Mutating a minibinder against ribosome-binding factor A

The target is ribosome-binding factor A from candidate division TM6 bacterium RIFCSPHIGHO2_12_FULL_32_22.

Target sequence: MSFSRLSDIKRNQKESLIFRVISDLYLQASLEDKNLIGLIPTRASLSSDKSKCFIMFYDPDGLEAFKKKLEILKLYKPSIRAALAKKIKSRYVPDLAFKFDEQFEKEQKIHEILDKVKKEDKF

Starting binder sequence: NNNKERIKDIIKHLTTFRKVYKYMLKKKGKIDPDQVALMITVLKKLRKTTDDRDIKKIVRKMERAARKGDVEALKEFIKELKELVKEVQ

Every structure here, and every gain, loss or lack of change, is computed rather than measured.

The first design mutates the binder's second helix, with T to Y at position 41 and K to R at position 45. T41 rests on the target's L27, and K45 on its L31. The pair is expected to make little difference, so the starting sequence remains the incumbent. Both new side chains keep those partners, and R45 adds a salt bridge to the target's E32, apparently to no net benefit.

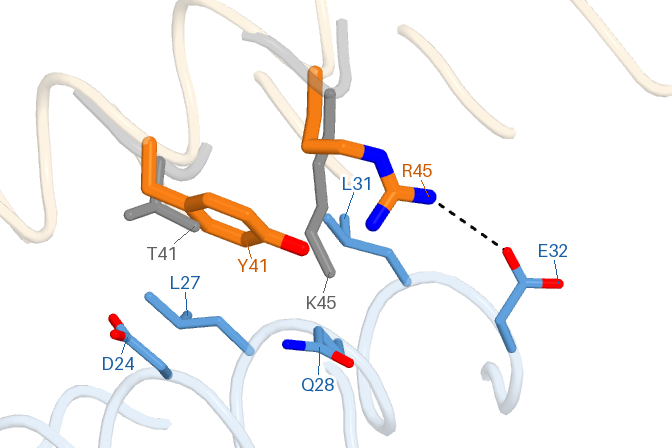
T to Y at position 41 and K to R at position 45 near target L27, L31 and E32, with old side chains gray, new ones orange and target residues blue. Each close-up shows one of several predicted models, with close polar atoms joined by dashes; the text counts only contacts that most of the models share.

Next come H to Y at position 13, V to W at position 20 and K to N at position 27. H13 lies against target I37, G38 and I40 and hydrogen-bonds to the L39 backbone, V20 touches target I40 and F104, and K27 grazes target E107. No real change is expected, and the incumbent stays. Y13 exchanges the backbone bond for hydrogen bonds to target Y26 and S30, while W20 also reaches target T42. Both sites seem able to accommodate a larger ring in this setting.

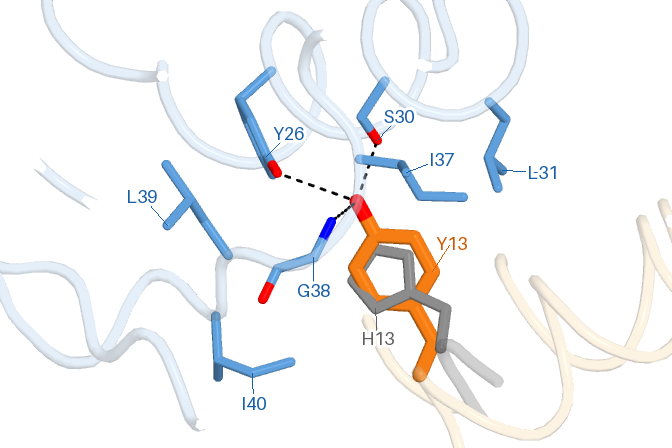
H to Y at position 13, with target Y26, S30, L31 and I37 to I40.

Another design combines I to M at position 10 with F to Y at position 17, where the original residues contact target L31 and I40, respectively. Its expected effect is neutral, and it is set aside. Each replacement keeps the same partner, suggesting that one nonpolar surface serves about as well as another.

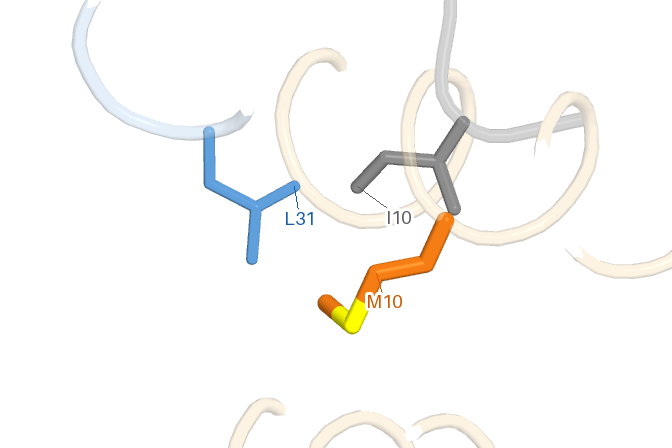
I to M at position 10, beside target L31.

The following design carries K to H at position 19, V to S at position 20 and K to F at position 27. The lysines only brush target Q108 and E107, while the valine sits on target I40 and F104. These mutations are expected to hurt and are dropped. The model cannot place the binder reliably, so there are no new contacts to read. A small, polar serine may cover the hydrophobic patch poorly, but the other mutations could contribute.

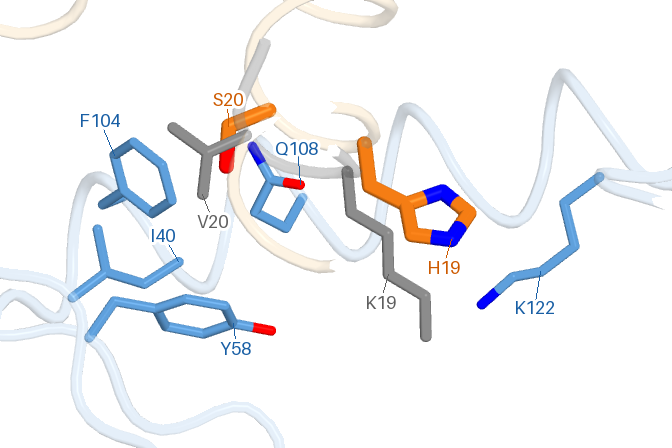
V to S at position 20 and K to H at position 19, with target I40, F104 and Q108.

D to E at position 9 is then tested with Y to E at position 23 and L to R at position 38. D9 pairs with target K34 and touches I37. Y23 lies on target F104 and hydrogen-bonds to E107, and L38 meets target F19, S23, L27 and P41. The combination is expected to hurt, leaving the incumbent in place. No dependable complex emerges. Plausibly, E23 repels the target's E107, or R38 brings a charge into largely nonpolar surroundings.

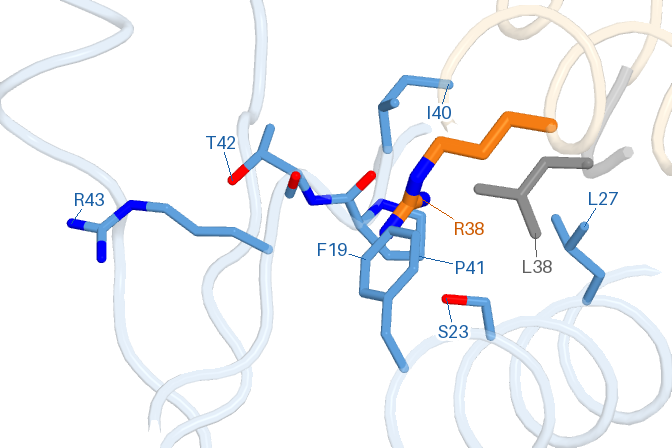
L to R at position 38, overlaid on the earlier design's pose, with target F19, S23, L27 and P41.

The next pair is V to I at position 20 and K to Q at position 45, replacing residues that touch target I40 and F104, and target L31, respectively. This design is expected to help and becomes the incumbent. I20 keeps the valine's partners and extends to target T42 and Y58, while Q45 stays on L31. The extra carbon probably fills the patch more completely, although the mutations are not tested separately.

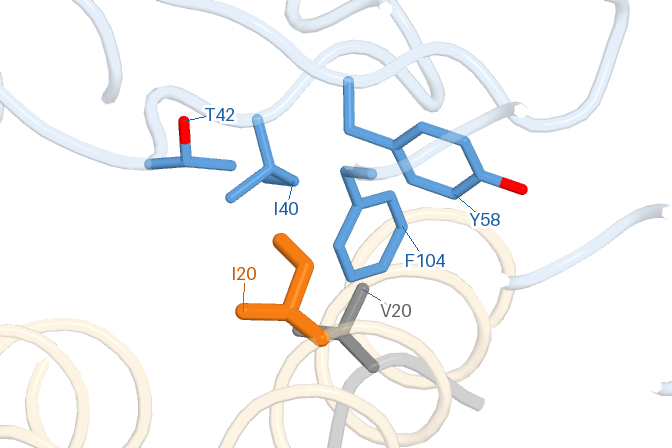
V to I at position 20, among target I40, T42, Y58 and F104.

On this background come T to L at position 16, F to M at position 17 and L to Q at position 38. T16 hydrogen-bonds to the target's G38 backbone and contacts I40, Y58 and P60. F17 touches target I40, and L38 touches target S23, L27 and P41. Together they are expected to help greatly, and all are carried forward. L16 gives up the hydrogen bond and nestles against target G38, L39, I40 and P60. M17 retains I40, and Q38 retains only S23. Leucine may suit that nonpolar surface better than threonine, but no single mutation can take the credit.

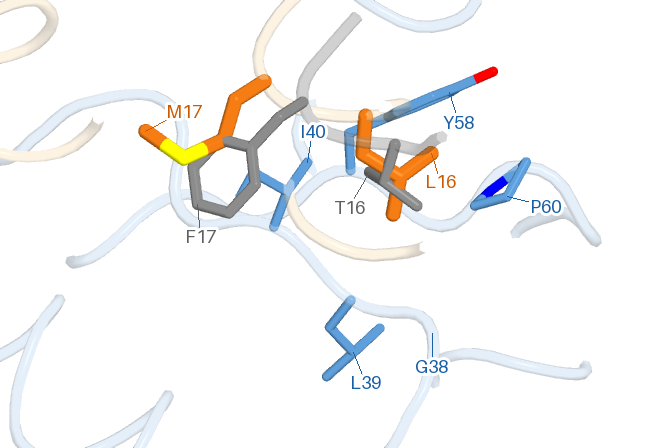
T to L at position 16 and F to M at position 17, with target G38, L39, I40, Y58 and P60.

The next design makes L to F at position 16 and I to V at position 20. The leucine covers target G38 to I40 and P60, and the isoleucine covers target I40, T42 and F104. The pair is expected to hurt badly and is discarded. The binder's placement becomes uncertain. Since valine served at position 20 in earlier complexes, the rigid ring at position 16 is the likelier problem, though lost packing at 20 may add to it.

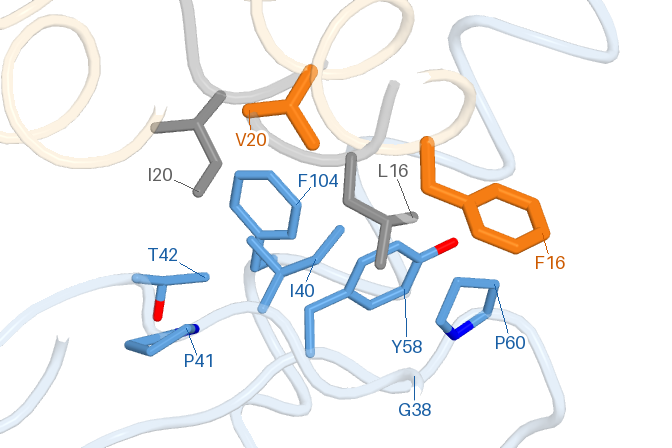
L to F at position 16 and I to V at position 20, with target G38, I40, T42, P60 and F104.

H to M at position 13 is paired with Q to P at position 38. In the incumbent, H13 contacts target Y26, L27 and I40, and Q38 contacts target S23. This design is expected to hurt considerably, so the incumbent holds. M13 trades target Y26 for I37, P38 hardly reaches the target, and the binder's Q35 loses its hold on target F19 and T42. Proline lacks the backbone hydrogen a helix needs and may distort the second helix, although methionine could share the blame.

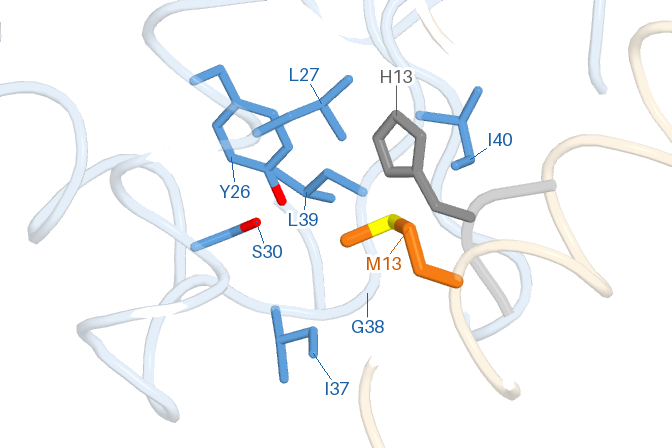
H to M at position 13, with target Y26, L27, I37 and I40.

Then L to Y at position 16 is combined with K to R at position 75. L16 lies on target G38 to I40 and P60, whereas K75, in the fourth helix, has no lasting target contact. The mutations are expected to hurt severely, and neither is kept. Again no trustworthy complex is predicted. Alongside the phenylalanine result, this suggests that an aromatic ring is too bulky or wrongly shaped for position 16.

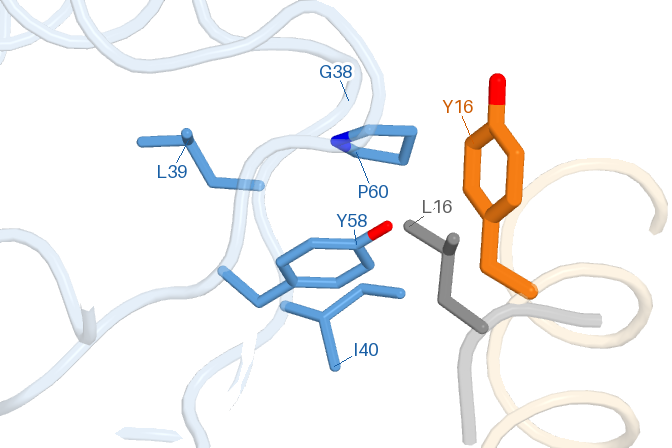
L to Y at position 16, with target G38, L39, I40, Y58 and P60.

The following design introduces E to R at position 5 and T to R at position 41. E5 makes no consistent target contact, and T41 now just skims target D24. Expected to help, the pair gives a new incumbent. R41 lies against D24 and forms a salt bridge with it, while R5 finds no stable partner. The bridge is the natural explanation, though the shift in overall charge may also matter.

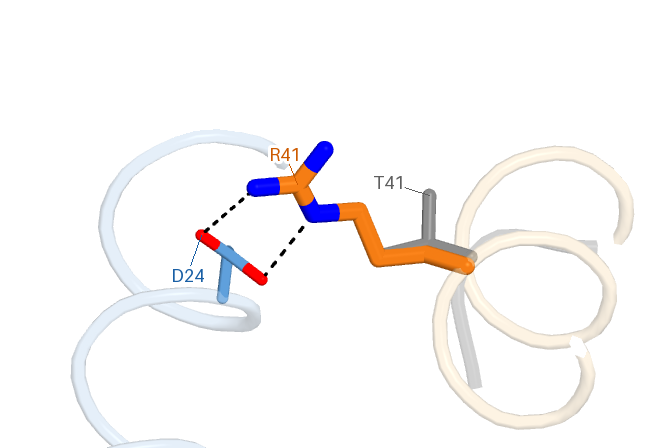
T to R at position 41, beside target D24.

I to R at position 20 is tested alone, replacing the side chain that covers target I40, T42 and F104. It is expected to hurt a great deal and is rejected. The model no longer settles on a binding position. Burying arginine's charge against this mostly hydrophobic patch probably costs too much.

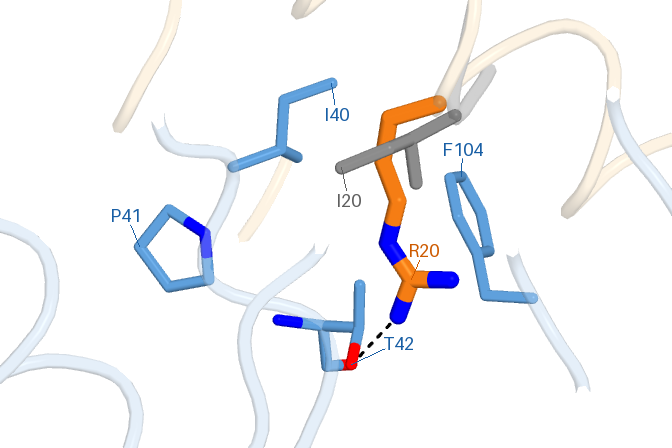
I to R at position 20, with target I40, P41, T42 and F104.

Another single mutation is H to W at position 13, where the histidine leans on target Y26 and L27. This is expected to hurt markedly, and histidine stays. W13 keeps both partners, adds target I40 and hydrogen-bonds to S30, but the binder's I10 loses target L31. The contacts do not readily explain so large a loss. Tyrosine was tolerated in an earlier background, so perhaps the wider double ring displaces the helix.

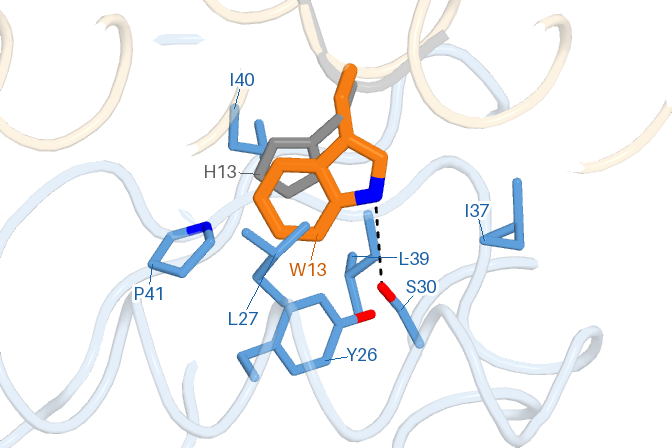
H to W at position 13, with target Y26, L27, S30 and I40.

K to Q at position 27 replaces a lysine that now forms a salt bridge with target E107. The mutation is expected neither to help nor to hurt, and it is not adopted. Q27 makes only glancing contact with E107, so this bridge appears dispensable, consistent with the earlier tolerance of asparagine.

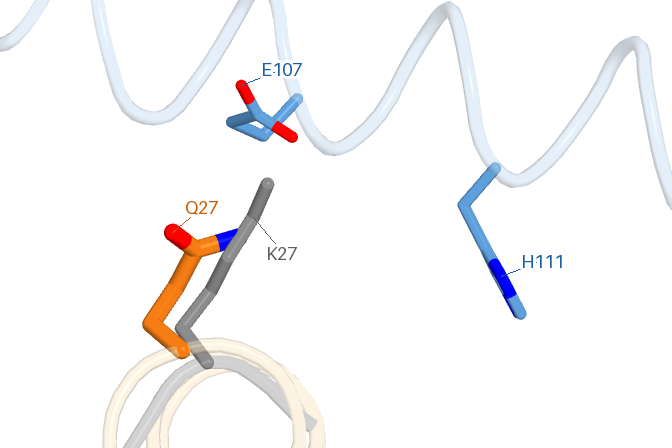
K to Q at position 27, with target E107 and H111.

Next, I to K at position 20 accompanies Q to N at position 35. I20 sits on target I40, T42 and F104, while Q35 touches target F19 and hydrogen-bonds to the T42 backbone. The design is expected to hurt substantially and is dropped. K20 keeps the isoleucine's partners and bonds to the target's P41 backbone, whereas the shorter N35 loses its hydrogen bond and scarcely reaches F19. A buried charge at position 20 probably matters, as with arginine, and the lost bond may compound it.

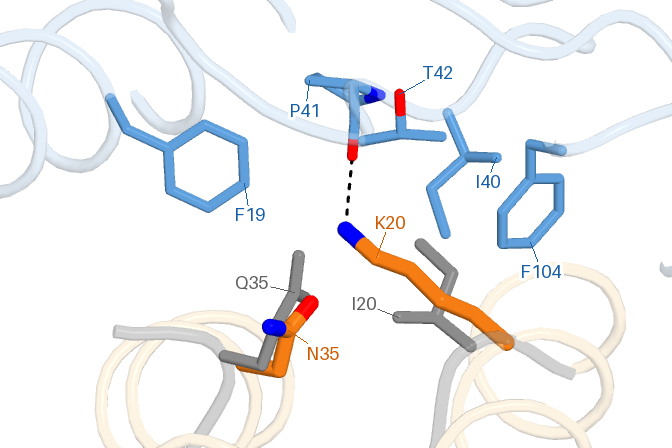
I to K at position 20 and Q to N at position 35, with target F19, I40, P41, T42 and F104.

A further design makes R to E at position 6 and K to D at position 27, whose present residues form salt bridges with target E32 and E107, respectively. The two reversals are expected to hurt heavily, and the incumbent survives. Both bridges vanish: E6 merely touches target L31, and D27 has no persistent partner. Because removing the bridge at 27 alone changed little, the likely cause is the loss at 6, repulsion from the target's glutamates, or both.

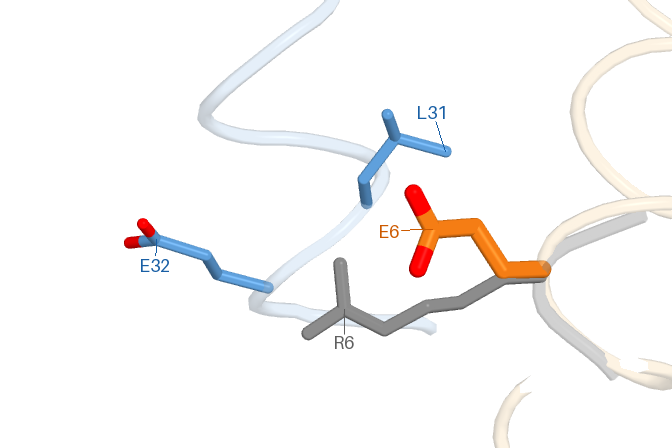
R to E at position 6, with target L31 and E32.

D to I at position 9 replaces an aspartate that touches target I37 but no longer pairs with K34. This mutation is expected to help and is kept. I9 contacts target S30, L31 and I37, and the binder's R6 now also rests on L31. Exchanging an unpaired charge for a hydrophobic side chain probably suits this mostly nonpolar spot.

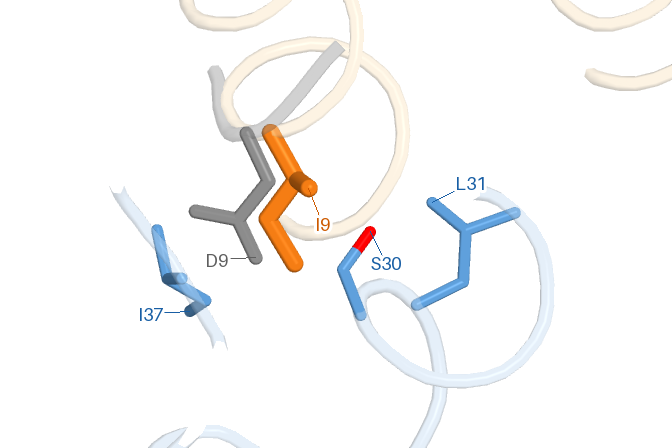
D to I at position 9, with target S30, L31 and I37.

This last incumbent is the best design overall. It carries R5, I9, L16, M17, I20, Q38, R41 and Q45, and is expected to be far better than the start, with a confidently predicted interface.

Final binder sequence: NNNKRRIKIIIKHLTLMRKIYKYMLKKKGKIDPDQVAQMIRVLKQLRKTTDDRDIKKIVRKMERAARKGDVEALKEFIKELKELVKEVQ

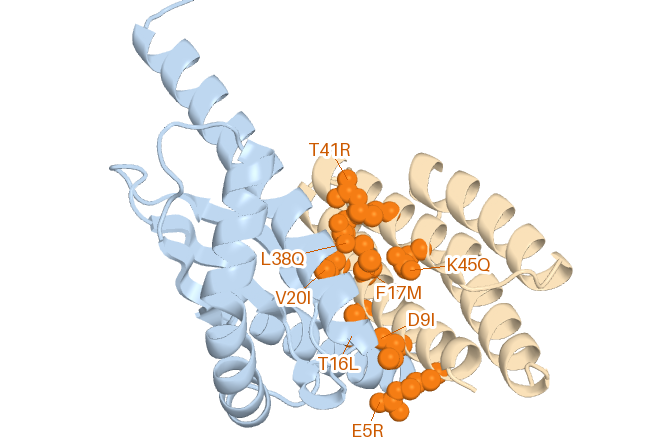
The final complex, with the target pale blue, the binder pale orange and side chains that differ from the start as orange spheres.

The predictions favor a binder whose first helix presents well-fitted hydrophobic side chains: isoleucine at 9 and 10 against target L31, and leucine at 16, methionine at 17 and isoleucine at 20 around target I40. Histidine at 13 lies on target Y26 and L27, and tyrosine at 23 on target F104. Polar residues complete the interface, with the binder's R6 and R41 facing target E32 and D24, its D34 pairing with target R20, and its Q35, Q38 and Q45 hydrogen-bonding to the target's T42 backbone, S23 backbone and Q28, respectively.

The predictions argue most directly against arginine at binder position 20 and tryptophan at 13. From combined mutations, they also disfavor lysine or serine at 20, aromatic rings at 16, proline or arginine at 38, and acidic residues facing the target's glutamates.